Edits to a nanobody directed at a Brevibacterium casei glyoxalase-domain protein

The target was a glyoxalase/fosfomycin resistance/dioxygenase domain-containing protein from Brevibacterium casei. The site comprised mainly two helices and neighbouring loops. All structures and binding outcomes were computed, and none was measured experimentally.

Target sequence: MPVSPHVFISGGQCAAAFERYRDILGGDLTIALAKDAPPEARMPGAPEDSVMHAELDLGDSRIMGADDPTGTGDAMTGVALFYAAPDPEVAKRIFDVLAEGGEVQMPFAPTFWSAGFGACIDQFGVPWMIDTTQEPAPQ

Starting nanobody: EVQLVESGGGLVQAGGSLGLSCSASGLTSSLLETGWYRQAPGKQREFVARISLAESTKYADTVKGRFTISRDNAKNTVYLQMNSLKPEDTAVYYCSSLSSYGRRYWGQGTLVTVSS

Structure prediction before any mutation:
């Protein structure tokens, strides 16, 4: 298996986040709740419906996550989930949907190395970079 | 207000083909996942196919290899190409779509009848 990103989602929103990622990207979503884990594997005081593990299997890759067990809500910095679509119009729509309720860091646009690239932090605090595999037009 | 309208239903002989479309209007946000469901008389509604915003597809085992879902985001339309139709494919076909703000919409349905 390749290296897979694992994110911690604040505010008990991991299930909502991963359901949204599945509806945007596709794939097969698996969620394991605290109430379904052995007692020794649970964090003391964790809500029964907290997500101990979420996994979105995209075929060639996967994204993993859990509800933040610490409750600190620390920002994710210096990292991003990267996704590239073949068509810049599809990539733009994915970017716009991920950015809804979040923060645009770099507006989606052609660059010298990409037919369309953008960066955002989504409504769940997850940083994304959305790219296009179609080559940019010659400058 | 978002409205989904199915079209392309009708009567077809077994072994034939039929193309359905689902057109969305009144959009104020992107549609994420869009899918087709079907309901035969006296049966529960069942999943047929779905396509994500990224155009990833999933099919029910009963239609895999015979049906193809696709989308045209510029036209806000999702298509279901149905080939090698069987009498057991007879049903009312509904499209359903999820908006980016989390509300699910349903069309009124289009009847497909496959005669033996």
């Amino acid at each position: 298996m390749p290296v897979s990103p694992h994110v911690f989602i604040s505010g008990g929103q991991c299930a909502a986040a991963f359901e949204r990622y599945r509806d945007i990207l596709g794939g097969d979503l698996t969620i394991a709740l605290a109430k379904d884990a052995p007692p020794e594997a649970r964090m003391p005081g964790a809500p029964e419906d907290s997500v101990m593990h979420a996994e979105l299997d995209l075929g060639d890759s996967r994204i993993m996550g859990a509800d933040d067990p610490t409750g600190t809500g620390d920002a994710m910095t210096g990292v991003a989930l990267f996704y590239a679509a073949p068509d810049p119009e599809v990539a733009k729509r994915i970017f716009d949907v991920l950015a809804e309720g979040g923060e645009v860091q770099m507006p989606f646009a052609p660059t010298f190395w990409s037919a369309g690239f953008g960066a955002c932090i989504d409504q769940f605090g997850v940083p994304w970079m959305i790219d296009t595999t179609q080559e940019p037009a010659p400058q | 207000e978002v409205q989904l309208v199915e079209s392309g239903g009708g009567l077809v002989q077994a072994g034939g083909s039929l193309g359905l479309s689902c057109s969305a209007s009144g959009l104020t946000s992107s549609l994420l996942e869009t899918g087709w469901y079907r309901q035969a008389p006296g049966k529960q509604r069942e999943f047929v196919a779905r396509i994500s915003l990224a155009e990833s597809t999933k099919y029910a085992d009963t239609v895999k290899g015979r049906f193809t879902i696709s989308r045209d985001n510029a036209k806000n339309t999702v298509y279901l190409q149905m080939n090698s139709l069987k009498p057991e494919d007879t049903a009312v076909y509904y499209c359903s779509s999820l908006s980016s703000y989390g509300r699910r919409y349903w069309g009124q349905g289009t009847l497909v009848t496959v005669s033996s």

Residues were numbered sequentially, not by an antibody scheme. Initially, binder Leu32 (CDR1) and Leu53 (CDR2) covered a hydrophobic patch around target Ile24 and Val97, while binder Ser52, Leu53 and Ala54 hydrogen-bonded to the Ile24 backbone. Each step edited the best nanobody so far, termed the reference, and was compared with it.

Step 1. p.Ser30Arg + p.Ser52Trp + p.Leu98Asn ranked worse. Arg30 gained a salt bridge to target Glu100, and Trp52 lay against target Asp23, Leu25 and Gly26. However, binder positions 52 and 53 lost their hydrogen bonds to target Ile24, and position 98 left target Asp23. These losses may have outweighed the gains.

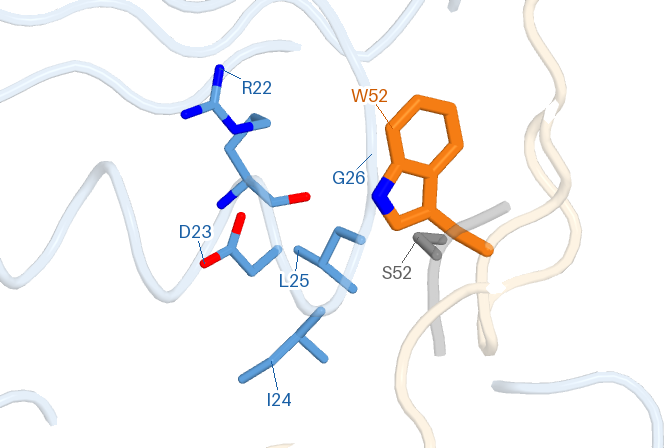
p.Ser52Trp beside target Arg22 to Gly26, with the old side chain gray, the new one orange and target residues blue. The close-ups each come from a single predicted structure, whose polar contacts are dashed; the discussion ignores those that don't recur across predictions.

Step 2. p.Leu32Trp + p.Ala54Phe + p.Ser100His was predicted to be strongly deleterious. The nanobody could not be placed reliably. Leu32 and Ala54 had both contacted target Ile24, so large rings may have crowded that region, although the edit at position 100 could also have contributed.

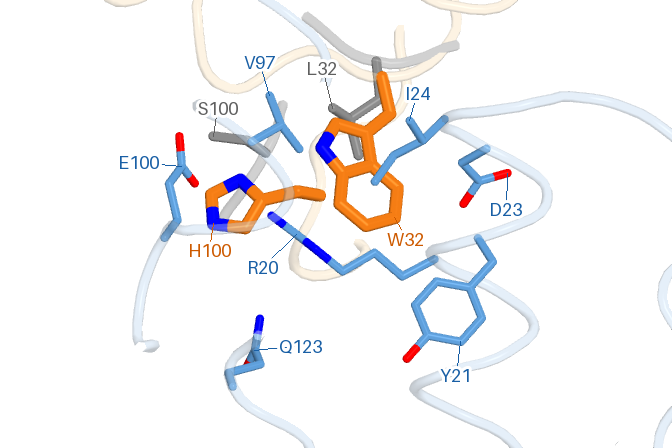
p.Leu32Trp + p.Ser100His overlaid on the reference pose, near target Arg20, Ile24, Val97 and Glu100.

Step 3. p.Leu32Pro + p.Ser56Leu + p.Lys58Arg ranked far worse, and its binding geometry was uncertain. Proline restricts the backbone and reaches less far than leucine, so it plausibly disturbed CDR1 packing against target Asp23, Ile24 and Val97.

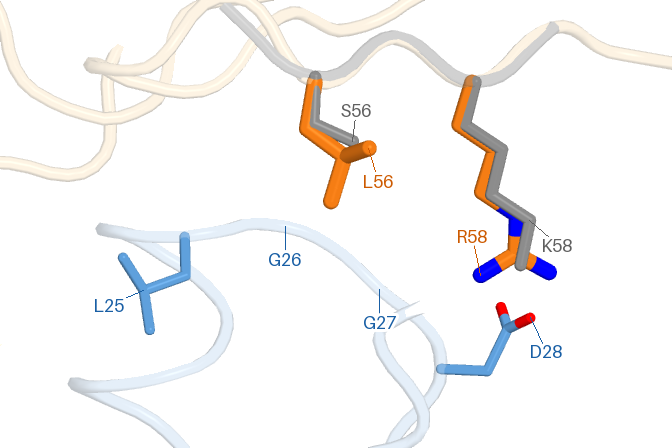
p.Ser56Leu + p.Lys58Arg overlaid on the reference pose, near target Leu25 to Asp28.

Step 4. p.Ala54Tyr + p.Glu55Lys + p.Ser100Tyr greatly underperformed in silico, yielding no dependable complex. As in step 2, rings replaced small residues that had hydrogen-bonded to target Ile24 (from Ala54) and target Arg20 and Glu100 (from Ser100). Space may have been limited at either position.

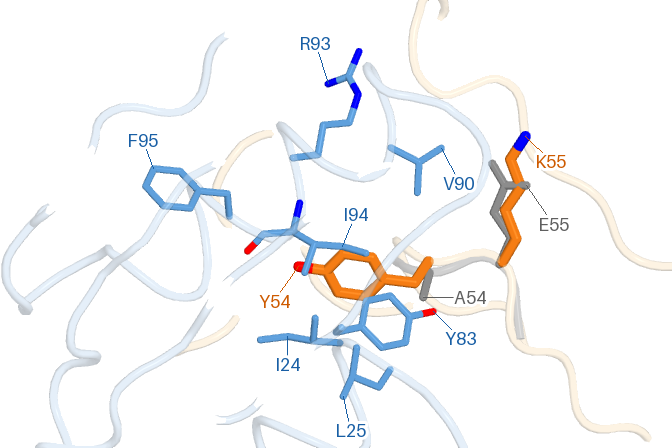
p.Ala54Tyr + p.Glu55Lys overlaid on the reference pose, near target Leu25, Tyr83, Val90 and Ile94.

Step 5. p.Leu53Ile + p.Ser56Ala + p.Ser100Gln was predicted to impair binding. Ile53 still touched target Arg93 but lost Ile24, Ile94 and Val97, suggesting that a side chain branched nearer the backbone fitted this patch poorly. Gln100 also lacked serine's hydrogen bond to target Glu100.

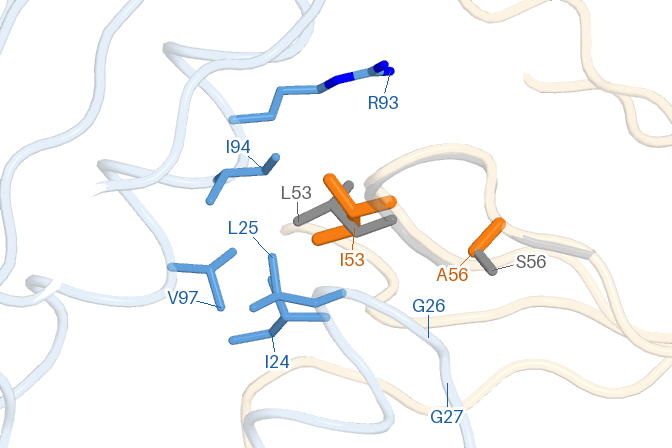
p.Leu53Ile + p.Ser56Ala with target Ile24 to Gly27, Arg93, Ile94 and Val97.

Step 6. p.Ser30Phe + p.Leu32Phe + p.Ser56His ranked far worse, with no trustworthy placement. The serines had only grazed the target, whereas Leu32 had sat on its hydrophobic patch. A poor fit of Phe32 was therefore a plausible, unisolated cause.

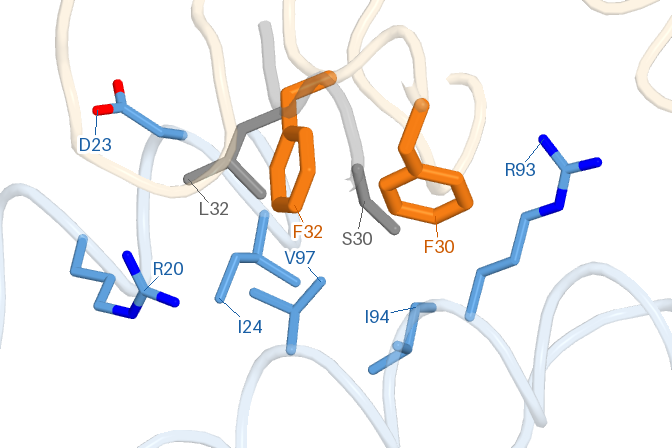
p.Ser30Phe + p.Leu32Phe with target Asp23, Ile24, Arg93 and Val97.

Step 7. p.Leu32Tyr + p.Leu53Thr + p.Glu55Asn was predicted to impair binding severely. New contacts could not be assigned. Both leucines covering target Ile24 and Val97 became more polar and changed shape, which probably undermined the hydrophobic centre of the interface.

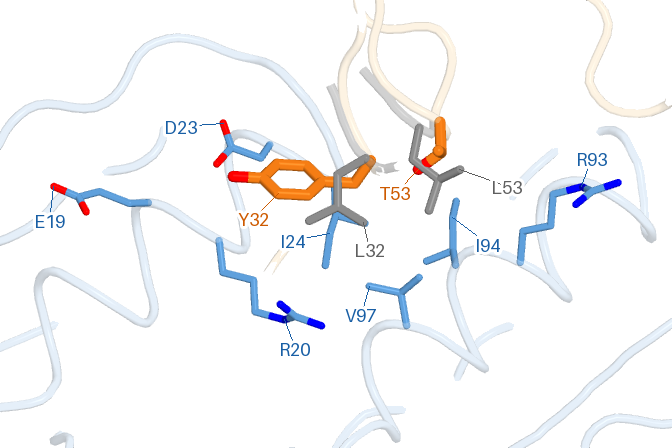
p.Leu32Tyr + p.Leu53Thr overlaid on the reference pose, near target Asp23, Ile24, Ile94 and Val97.

Step 8. p.Lys58Asn was predicted to be neutral and was not retained. The salt bridge to target Asp28 disappeared, while binder framework residue Asn73 gained a hydrogen bond to target Arg93. The bridge thus appeared dispensable.

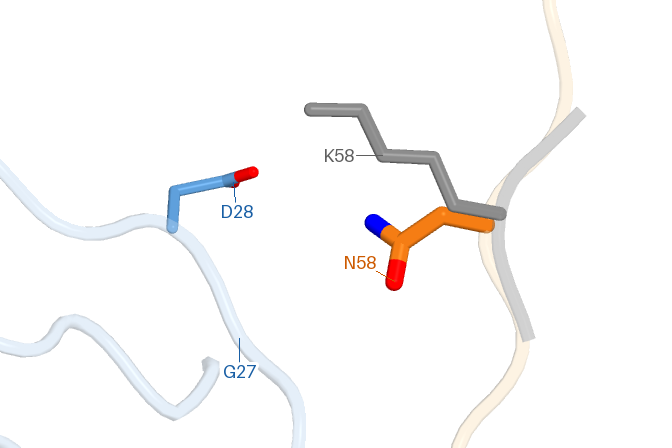
p.Lys58Asn with target Gly27 and Asp28.

Step 9. p.Ser52Arg + p.Leu53Val + p.Ser56Arg ranked far worse than the reference, still the starting design. No reliable arrangement emerged. The shorter Val53 may have lost leucine's reach to target Ile94 and Val97, or Arg52 may have disrupted hydrogen bonding at target Ile24.

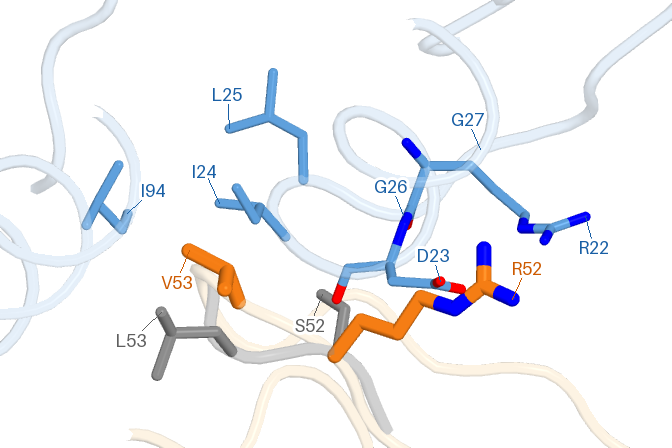
p.Ser52Arg + p.Leu53Val overlaid on the reference pose, near target Arg22 to Gly27 and Ile94.

Step 10. p.Leu31Ile + p.Ser56Arg + p.Lys58Ser greatly outperformed the reference in silico and replaced it. Where Ser56 had hardly reached the target, Arg56 packed against target Leu25, Gly26 and Leu58 and hydrogen-bonded to the backbones of those leucines. The Ile31 backbone bonded to target Arg93, and Ser58 gave up the bridge to target Asp28. Arginine's length and hydrogen-bond donors offered the likeliest explanation, implying that its companion edits had masked a benefit in step 9.

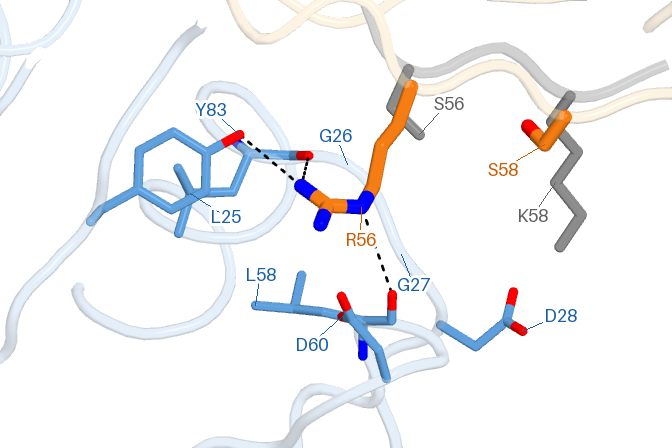
p.Ser56Arg + p.Lys58Ser with target Leu25 to Asp28, Leu58 and Asp60.

Step 11. p.Thr28Ile + p.Ile31Val + p.Ser52Asn underperformed in silico. Ile28 remained marginal, and Val31 lost the backbone hydrogen bond to target Arg93. Ser52 had by now bonded to the target backbone from Ile24 to Gly26, whereas Asn52 bonded to Arg22 and Asp23 instead. Either change in bonding could have been costly.

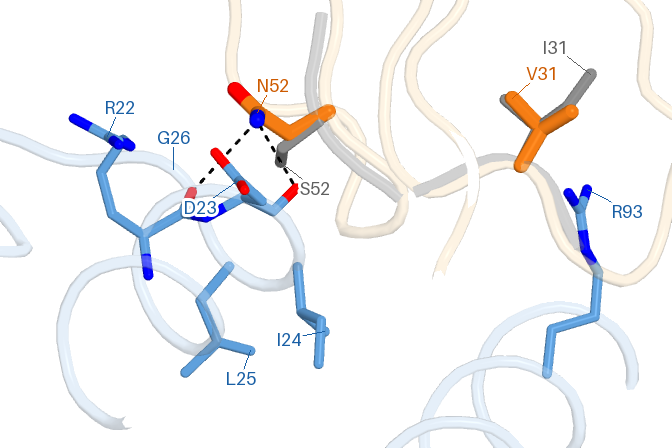
p.Ile31Val + p.Ser52Asn with target Arg22 to Gly26 and Arg93.

Step 12. p.Ser52Phe was predicted to be beneficial and was carried forward. Serine's hydrogen bonds gave way to ring packing against target Arg22, Asp23 and Gly26. Glycine leaves the backbone accessible, which may have suited a flat ring. Tryptophan in step 1 had perhaps been too large, or was hindered by its accompanying edits.

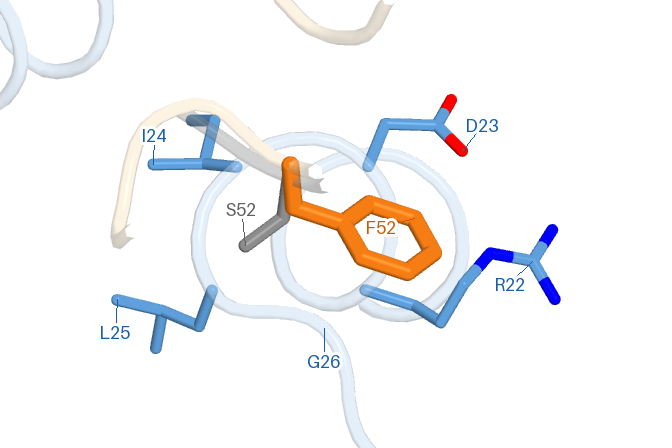
p.Ser52Phe with target Arg22 to Gly26.

Step 13. p.Glu33Gln + p.Phe52Ser + p.Arg56Ser was predicted to be highly deleterious. Gln33 gained a hydrogen bond to target Asp23, but the reversions removed the Phe52 packing and the Arg56 contacts, which by then included a salt bridge to target Asp60. Those losses probably dominated.

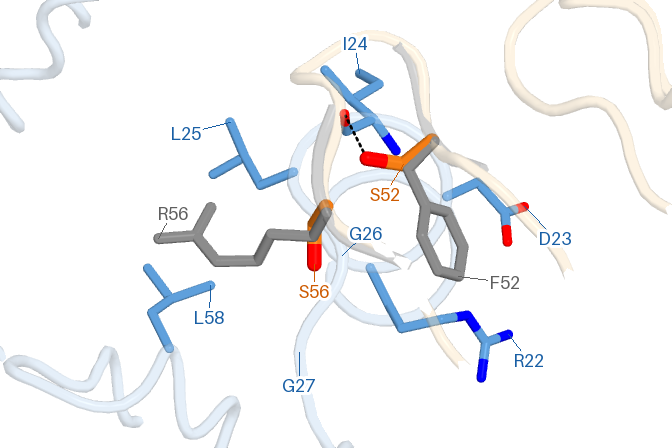
p.Phe52Ser + p.Arg56Ser with target Arg22 to Gly27 and Leu58.

Step 14. p.Thr28Val + p.Glu33Asn + p.Tyr101Ser was predicted to improve binding and became the reference. Glu33 had held a negative charge near target Asp23, whereas neutral Asn33 hydrogen-bonded to that residue's backbone. Val28 took over from binder Ile31 in bonding through its backbone to target Arg93, and position 101 made no stable contact before or after. Relief of repulsion was a likely contributor, though not tested alone.

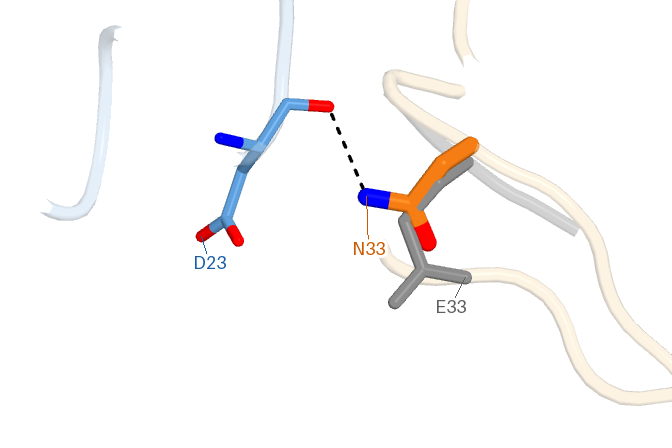
p.Glu33Asn with target Asp23.

Step 15. p.Glu55Arg ranked worse. Glu55 had only skimmed target Pro86 and Val90, and Arg55 formed a salt bridge to target Asp87. Binder Leu53, however, lost its packing against target Ile24 and Val97, suggesting that the peripheral bridge drew CDR2 off the hydrophobic patch.

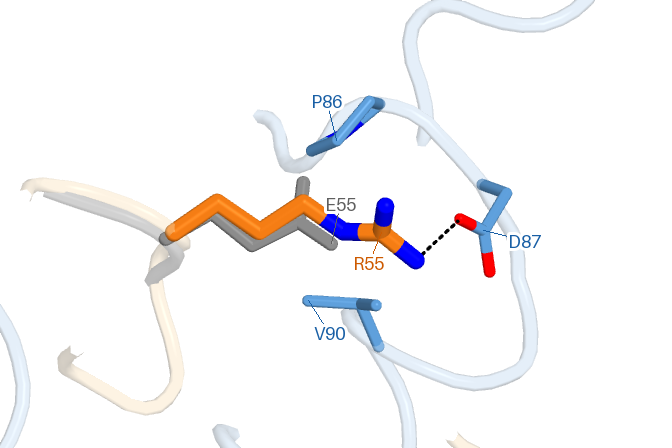
p.Glu55Arg with target Pro86, Asp87 and Val90.

The best design was that of step 14, carrying p.Thr28Val + p.Leu31Ile + p.Glu33Asn + p.Ser52Phe + p.Ser56Arg + p.Lys58Ser + p.Tyr101Ser. It ranked far better than the start, and its interface was predicted with confidence.

Final nanobody: EVQLVESGGGLVQAGGSLGLSCSASGLVSSILNTGWYRQAPGKQREFVARIFLAERTSYADTVKGRFTISRDNAKNTVYLQMNSLKPEDTAVYYCSSLSSSGRRYWGQGTLVTVSS

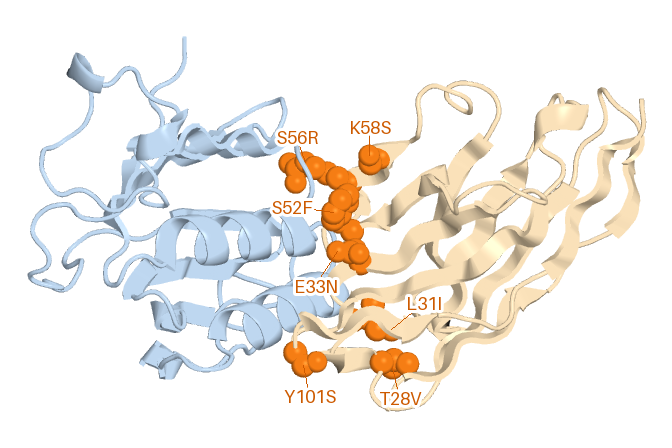
The final complex, with the target pale blue, the binder pale orange and side chains differing from the start as orange spheres.

Overall, the predictions favored leucines at binder positions 32 and 53 over the target's Ile24 and Val97 patch, with Leu53 and a small Ala54 bonded to the Ile24 backbone. Around this centre, they favored a phenyl ring at 52, a long, hydrogen-bonding arginine at 56 reaching target Leu58 and Asp60, and a neutral amide at 33 beside target Asp23. In CDR3, Leu98 stayed against target Asp23, and Ser100 bonded to target Arg20 and Glu100. Lysine at binder position 58 appeared unnecessary. The predictions disfavored aromatics or proline at 32, β-branched residues at 53, larger side chains at 54 or 100, and an outlying salt bridge from 55 gained at the expense of central packing. Only Phe52, Arg55 and Asn58 were tested singly, so the other preferences remained inferences from combined edits.